# Nanobody substitutions against a SufE family protein

A tyrosine lies among leucines and glutamates on a largely helical surface of the target, a SufE family protein from Eubacterium.

Target sequence: MDTIAEKQTELIELYNGLDDSIMQYEFLLQLAGEVPVPEAAEKSEDTKIHNCQTDSWFIMKQAEGRFYLNVDSDALLIRGVLSIFAYLLDGRTLDEILDTPIDFMEKTTVREQLSISRFSVLSELPDMIYQFCKNQKNHK

Starting nanobody: EVQLQASGGGLVQAGGSLRLSCAASRSIANNFKMGWYRQAPGKQRELVASITRQGSLKYPDSVKGRFAISRDNAENTVYLQMNSLKPEDTAVYYCNTRVTLFREFWGQGTQVTVSS

In silico complex, binder last:
């Protein structure tokens, strides 16, 4: 139906089209409240995002050639940004993910909501996702 | 929770027109996206038309130039104007709204049958 690329383009237009930075902040907080909460057992040192001052988790799984993603963070703003990755990628095939640039952080004003260090850490997530998907295809 | 009521379907001769309506139980003004989908027997549901909050329109090539989506925020209603109908347009038509990124709702559908 809608591709990852189409969903991402529509999200970029939505986010950048919000009236001001206060509305954009509130949008991220709303997402943080709506994203499914992962099970406590899945929030471990293995699923923790490294170099993030606030405890945050990026729980990646593969089943039958499909990518699954659960996210969490003790900081609502970070949880909101993480939830966008889940919105775009959860349940998509590994091949579609590997063929699609995930660049909403560069193409939106989300960086204006984040400290330099938070933005830097979260901007590395697309590469981590691609590496996970490549590894899953190589291991079957 | 949002309830969607689709109506306006029916039997029409090829070349004819129909206008579908989708009445929402709550305001649609701030919904991320609204759309019409269709499903013929034995086929997957496919997008027919969508409109974003920002007004961006999307149509597949099979209906482009023949179908037009619109919305009336004051009446909480989304429309699909279908012109130059063909037998291959025969399907159940569903309206859909994505209120936020994670909250999506579907209508029950309305049958459109195009005879030759």
């Amino acid at each position: 139906m809608d591709t990852i690329a189409e969903k991402q383009t529509e999200l970029i237009e939505l986010y950048n089209g919000l009236d001001d930075s206060i509305m954009q902040y509130e949008f991220l907080l709303q997402l943080a409240g709506e994203v499914p909460v992962p099970e406590a057992a899945e929030k471990s040192e293995d699923t923790k995002i490294h170099n993030c001052q606030t405890d945050s988790w990026f729980i990646m799984k593969q089943a039958e050639g499909r990518f699954y993603l659960n996210v969490d963070s003790d900081a609502l703003l970070i949880r909101g940004v993480l939830s966008i990755f889940a919105y775009l990628l959860d349940g998509r095939t590994l091949d579609e993910i590997l063929d699609t640039p995930i660049d909403f952080m560069e193409k939106t004003t989300v960086r204006e909501q984040l400290s330099i260090s938070r933005f830097s850490v979260l901007s590395e997530l697309p590469d981590m996702i691609y590496q996970f998907c490549k590894n899953q295809k190589n291991h079957k | 929770e949002v309830q969607l009521q689709a109506s306006g379907g029916g039997l029409v001769q090829a070349g004819g027109s129909l206008r579908l309506s989708c009445a929402a139980s709550r305001s649609i003004a701030n919904n991320f996206k609204m759309g019409w989908y269709r499903q013929a027997p034995g086929k997957q549901r496919e997008l027919v038309a969508s409109i974003t909050r920002q007004g961006s329109l999307k149509y597949p090539d099979s209906v482009k130039g023949r179908f037009a989506i619109s919305r009336d925020n004051a009446e909480n209603t989304v429309y699909l104007q279908m012109n130059s109908l063909k037998p291959e347009d025969t399907a159940v038509y569903y309206c859909n709204t994505r209120v936020t990124l994670f909250r999506e709702f579907w209508g029950q559908g309305t049958q459109v049958t195009v005879s030759s």

All structures here are computer models, and all effects on binding are predicted from them rather than measured. Numbering runs sequentially along each chain, not by an antibody scheme.

At the start, the binder's CDR3 sets L101 and F102 against that tyrosine, target Y87, and its hydrophobic neighbors. CDR1 and CDR2 meet the helix carrying target E10, E13 and L14.

## F32->T/Q54->V

Does the F32->T/Q54->V candidate gain or lose affinity for the target? It gains predicted affinity and becomes the best design so far.

In CDR2, Q54 only grazes the target, whereas valine settles against target L14, G17 and L18, plausibly a better match for this nonpolar patch. In CDR1, T32 keeps phenylalanine's contact with target L14 but not E10. The substitutions arrive together, so neither can claim the credit.

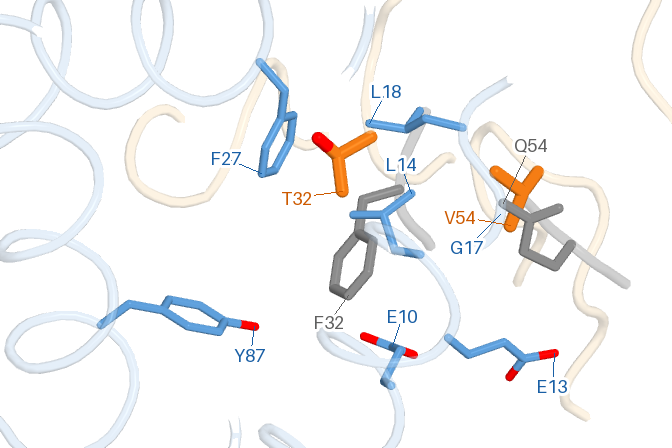
F32->T/Q54->V near target E10, L14, G17 and L18, with old side chains gray, new ones orange and target residues blue. These views use one predicted model apiece and draw its polar contacts as dashes; the discussion ignores those that don't recur across predictions.

## V54->G

Is V54->G an improvement over the best design so far? No, it is predicted to be a large step backward.

Glycine removes the side chain covering target L14, G17 and L18, and the binder can no longer be placed reliably. This suggests that the patch needs covering.

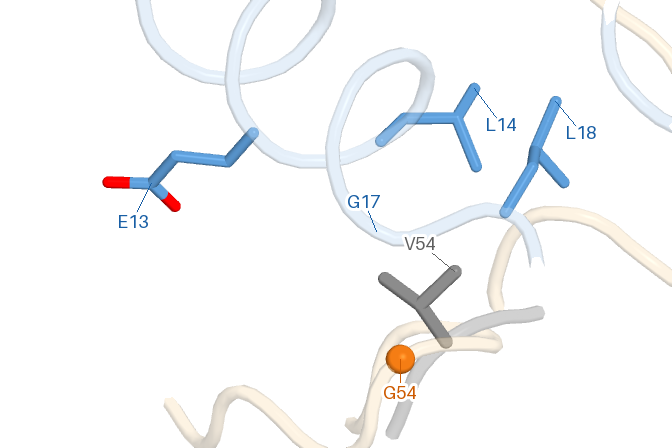
V54->G beside target L14, G17 and L18.

## T100->V

What is the verdict on T100->V: tighter, looser or the same binding? Much tighter, by prediction, and the substitution is carried forward.

In CDR3, threonine touches target Q30 and hydrogen-bonds to E34. Valine, with a methyl replacing the hydroxyl, also reaches target F27 and L31, while the binder's backbone from 100 through 103 hydrogen-bonds to target E34. The side chain apparently serves the hydrophobic surface while the backbone satisfies the glutamate.

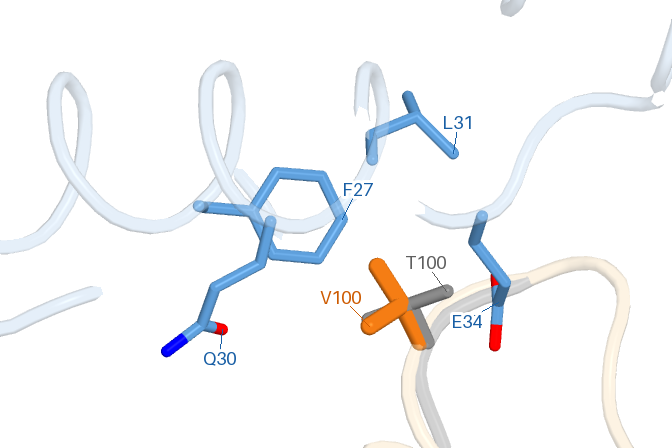
T100->V among target F27, Q30, L31 and E34.

## L101->V

Suppose L101->V is present: does the nanobody become a poorer binder? Yes, a far poorer one in the model.

Leucine spans target L11, F27, L31 and Y87. The shorter valine loses L11 and F27, probably because it cannot reach as deeply into this pocket.

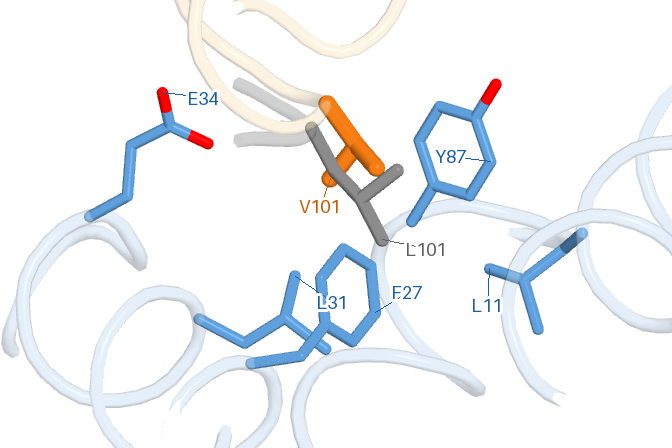
L101->V with target L11, F27, L31 and Y87.

## V54->D

Does V54->D gain or lose affinity? It loses a great deal of predicted affinity.

Valine's contacts with target L14, G17 and L18 vanish, and aspartate finds no lasting partner. A carboxylate is costly to strip of water, and likely suits this nonpolar patch poorly.

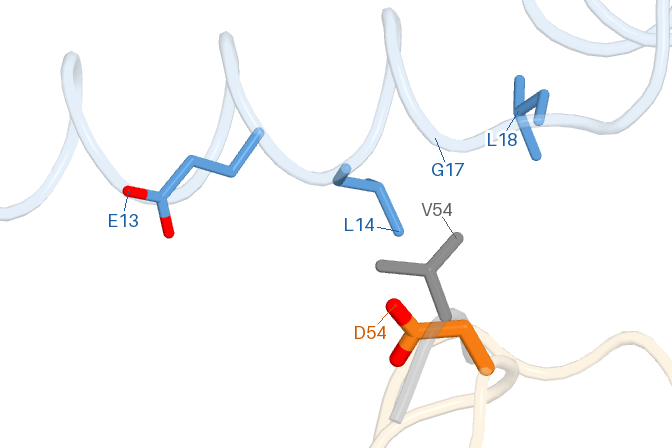
V54->D near target E13, L14, G17 and L18.

## S56->D

Does S56->D improve on the best design so far? No, it is a computed step backward.

This CDR2 serine hydrogen-bonds to target E13. Aspartate instead puts a negative charge beside that glutamate, presumably turning attraction into repulsion.

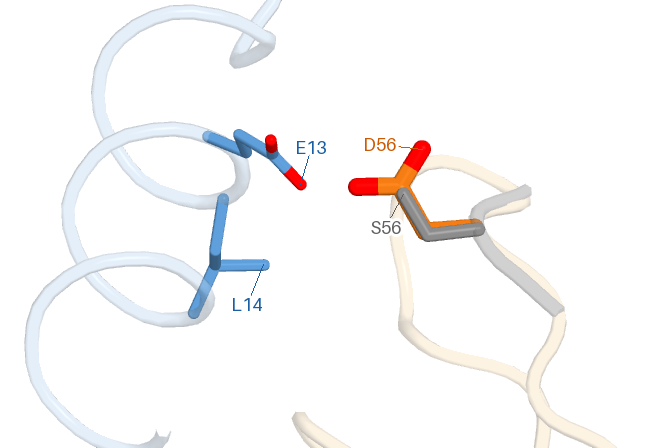
S56->D beside target E13 and L14.

## L101->F

Is binding tighter, looser or the same with L101->F? It is predicted to be much looser.

Phenylalanine retains leucine's contacts with target L11, F27, L31 and Y87 and adds L14, so the contacts do not explain the loss. The rigid ring may fit the pocket's shape badly.

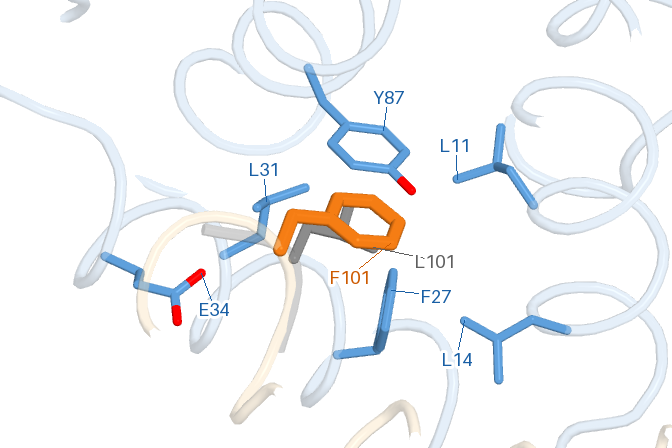
L101->F among target L11, L14, F27, L31 and Y87.

## F102->L

Would F102->L make this a poorer binder? Yes, a poorer one is expected.

The CDR3 ring lies against target L31, E34, V35, P36, S83, A86 and Y87. Leucine gives up P36, S83 and A86, suggesting that a smaller hydrophobic group covers too little of this broad surface.

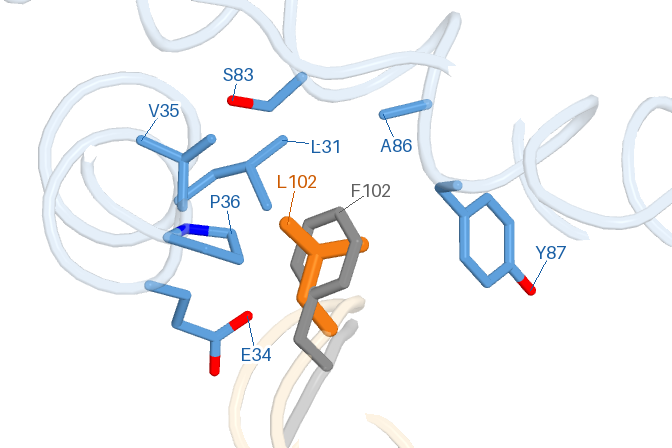
F102->L with target V35, P36, S83, A86 and Y87.

## T32->M/R103->K

Does the T32->M/R103->K candidate gain or lose affinity? Its modelled affinity falls sharply.

Methionine adds target F27 to threonine's L14 contact, while binder V100 loses its hold on that same ring. In CDR3, lysine exchanges arginine's backbone hydrogen bond to target E34 for a salt bridge. Binder R98 also loses its links to target E10 and Y87. The losses seem to outweigh the gains, though either substitution could be responsible.

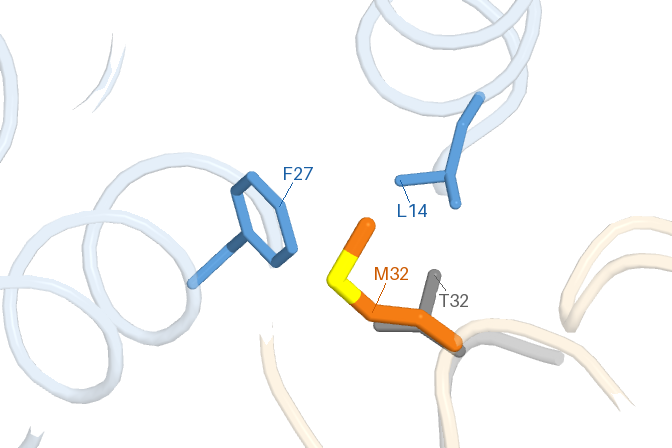
T32->M beside target L14 and F27.

## F102->A

Is F102->A an improvement for binding the target? No, the prediction is a large step backward.

Without the ring that stretches from target V35 to Y87, the model finds no dependable binding arrangement. Alanine fares worse than leucine here, consistent with a need for bulk.

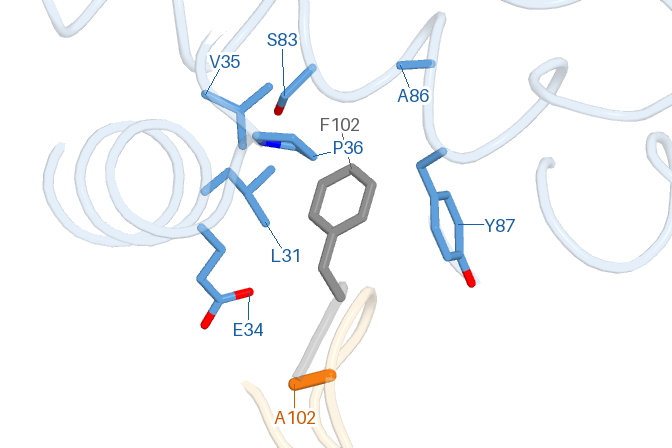
F102->A facing target L31, V35, S83 and Y87.

## T32->Y/V54->L

What is the verdict on T32->Y/V54->L: tighter, looser or unchanged? Far looser, as computed.

Tyrosine keeps target L14, adds F27 and hydrogen-bonds to E10, while leucine at 54 loses valine's contact with target L18. Binder K33 and K58 gain salt bridges, but binder S56 and R98 lose their polar links. The larger side chains may shift the loops, although their separate effects are unknown.

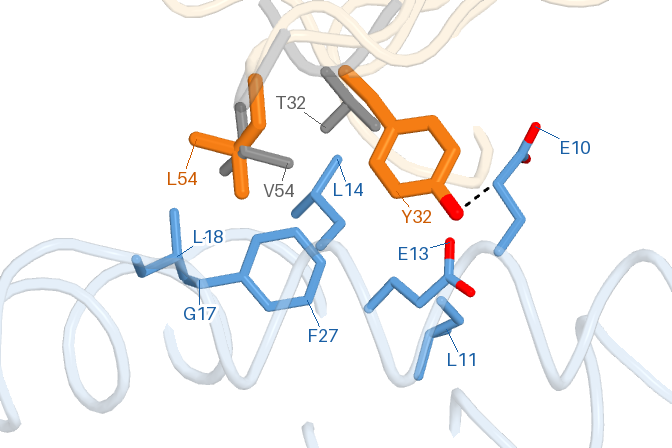
T32->Y/V54->L near target E10, L14, L18 and F27.

## T32->G/F102->L

Suppose the nanobody carries T32->G/F102->L: is it a poorer binder? Yes, it is predicted to be far poorer.

Threonine's side chain on target L14 and the ring on target Y87 are both replaced, and no trustworthy complex emerges. F102->L alone costs less, so glycine probably adds to the damage, through lost contact or a floppier CDR1.

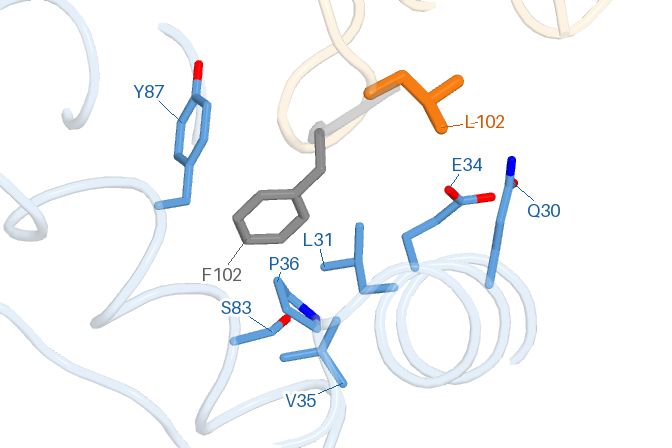
F102->L near target L31, E34, V35 and Y87.

## L101->I

Does L101->I gain or lose affinity? It loses heavily in predicted affinity.

Isoleucine matches leucine in size but branches nearer the backbone, as valine does. Like valine, it keeps target L31 and Y87 and misses L11 and F27, so shape appears to matter beyond volume.

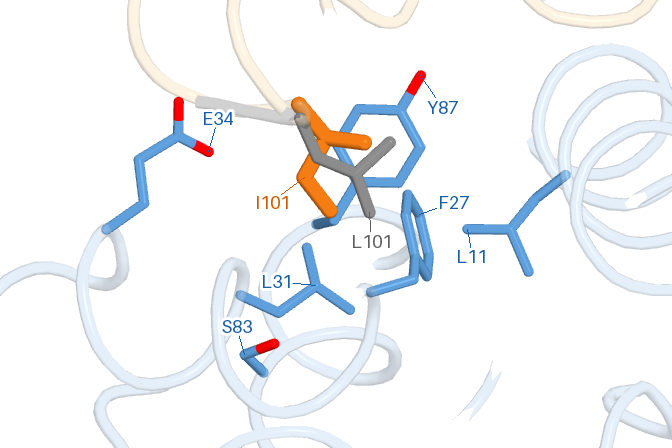
L101->I among target L11, F27, L31 and Y87.

## L101->P

Does L101->P improve on the best design so far? No, it is a major setback in the prediction.

The binder's position becomes too uncertain to read contacts from. Proline lacks both leucine's reach and a backbone NH, so it may fail to fill the pocket and also disrupt the hydrogen bonding to target E34.

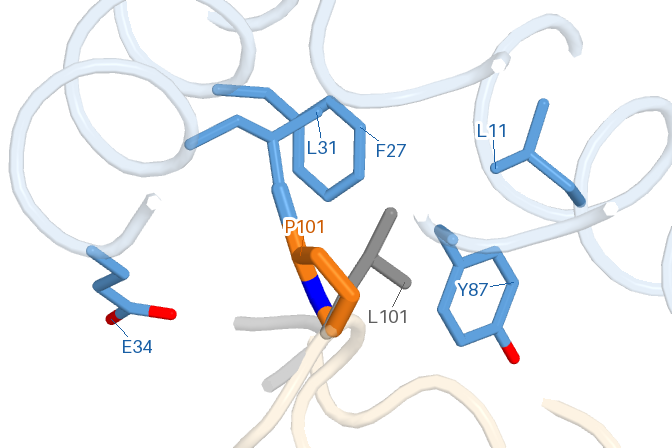
L101->P with target L11, F27, E34 and Y87.

## R53->K

Is binding tighter, looser or the same with R53->K? Tighter in the model, making this candidate the best design so far.

Arginine and lysine both rest against target L18 from CDR2, and both are positively charged. Elsewhere, binder F102 slips away from target P36. The contacts leave this gain unexplained.

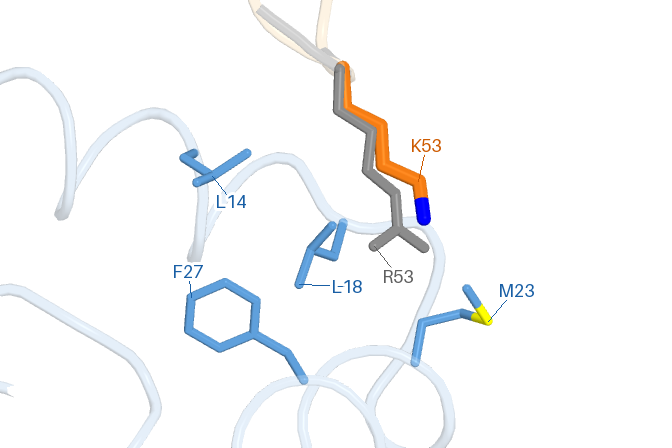
R53->K near target L14, L18, M23 and F27.

## R98->F

Would R98->F make the nanobody a poorer binder? Yes, it is predicted to bind less well.

In CDR3, arginine forms a salt bridge with target E10 and a hydrogen bond with Y87. Phenylalanine can make neither and finds no stable contact, which probably accounts for the decline. Binder L101 also loses touch with target L11.

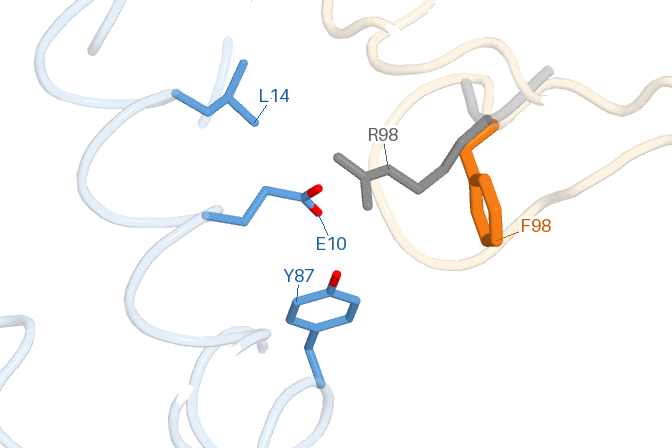
R98->F beside target E10, L14 and Y87.

## What this target wants from a binder

The best design overall carries F32->T/R53->K/Q54->V/T100->V. Its interface is modelled with confidence, and it is predicted to bind far better than the starting nanobody.

Final sequence: EVQLQASGGGLVQAGGSLRLSCAASRSIANNTKMGWYRQAPGKQRELVASITKVGSLKYPDSVKGRFAISRDNAENTVYLQMNSLKPEDTAVYYCNTRVVLFREFWGQGTQVTVSS

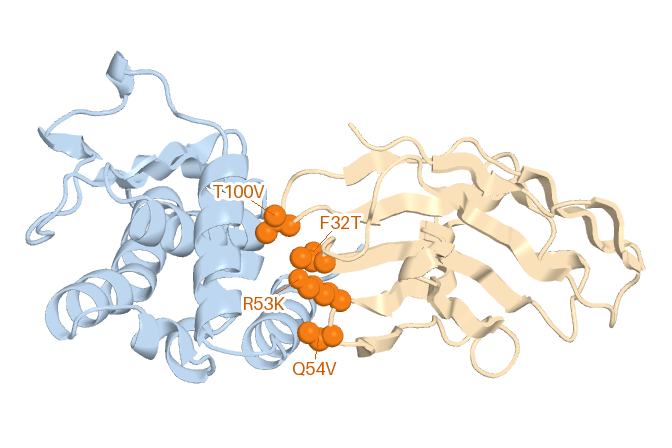
The whole final complex, with the target pale blue, the binder pale orange and side chains that differ from the start as orange spheres.

The predictions favor a closely fitted hydrophobic CDR3: valine at 100 against target F27 and L31, leucine at 101 reaching target L11 and F27, and phenylalanine at 102 covering target V35, S83, A86 and Y87. The backbone of this stretch hydrogen-bonds to target E34.

They also favor valine at binder 54 on the patch of target L14, G17 and L18, with lysine preferred to arginine at binder 53. Polar support comes from binder S56, paired with target E13, and binder R98, paired with target E10 and Y87. Threonine is retained at binder 32, though that position is never changed alone.

The models argue against aspartate at binder 54 or 56, glycine at 54, smaller side chains at 102, and phenylalanine at 98. Position 101 looks especially strict, since valine, isoleucine, phenylalanine and proline all fare far worse than leucine. On this surface, touching more of the target does not by itself improve predicted binding.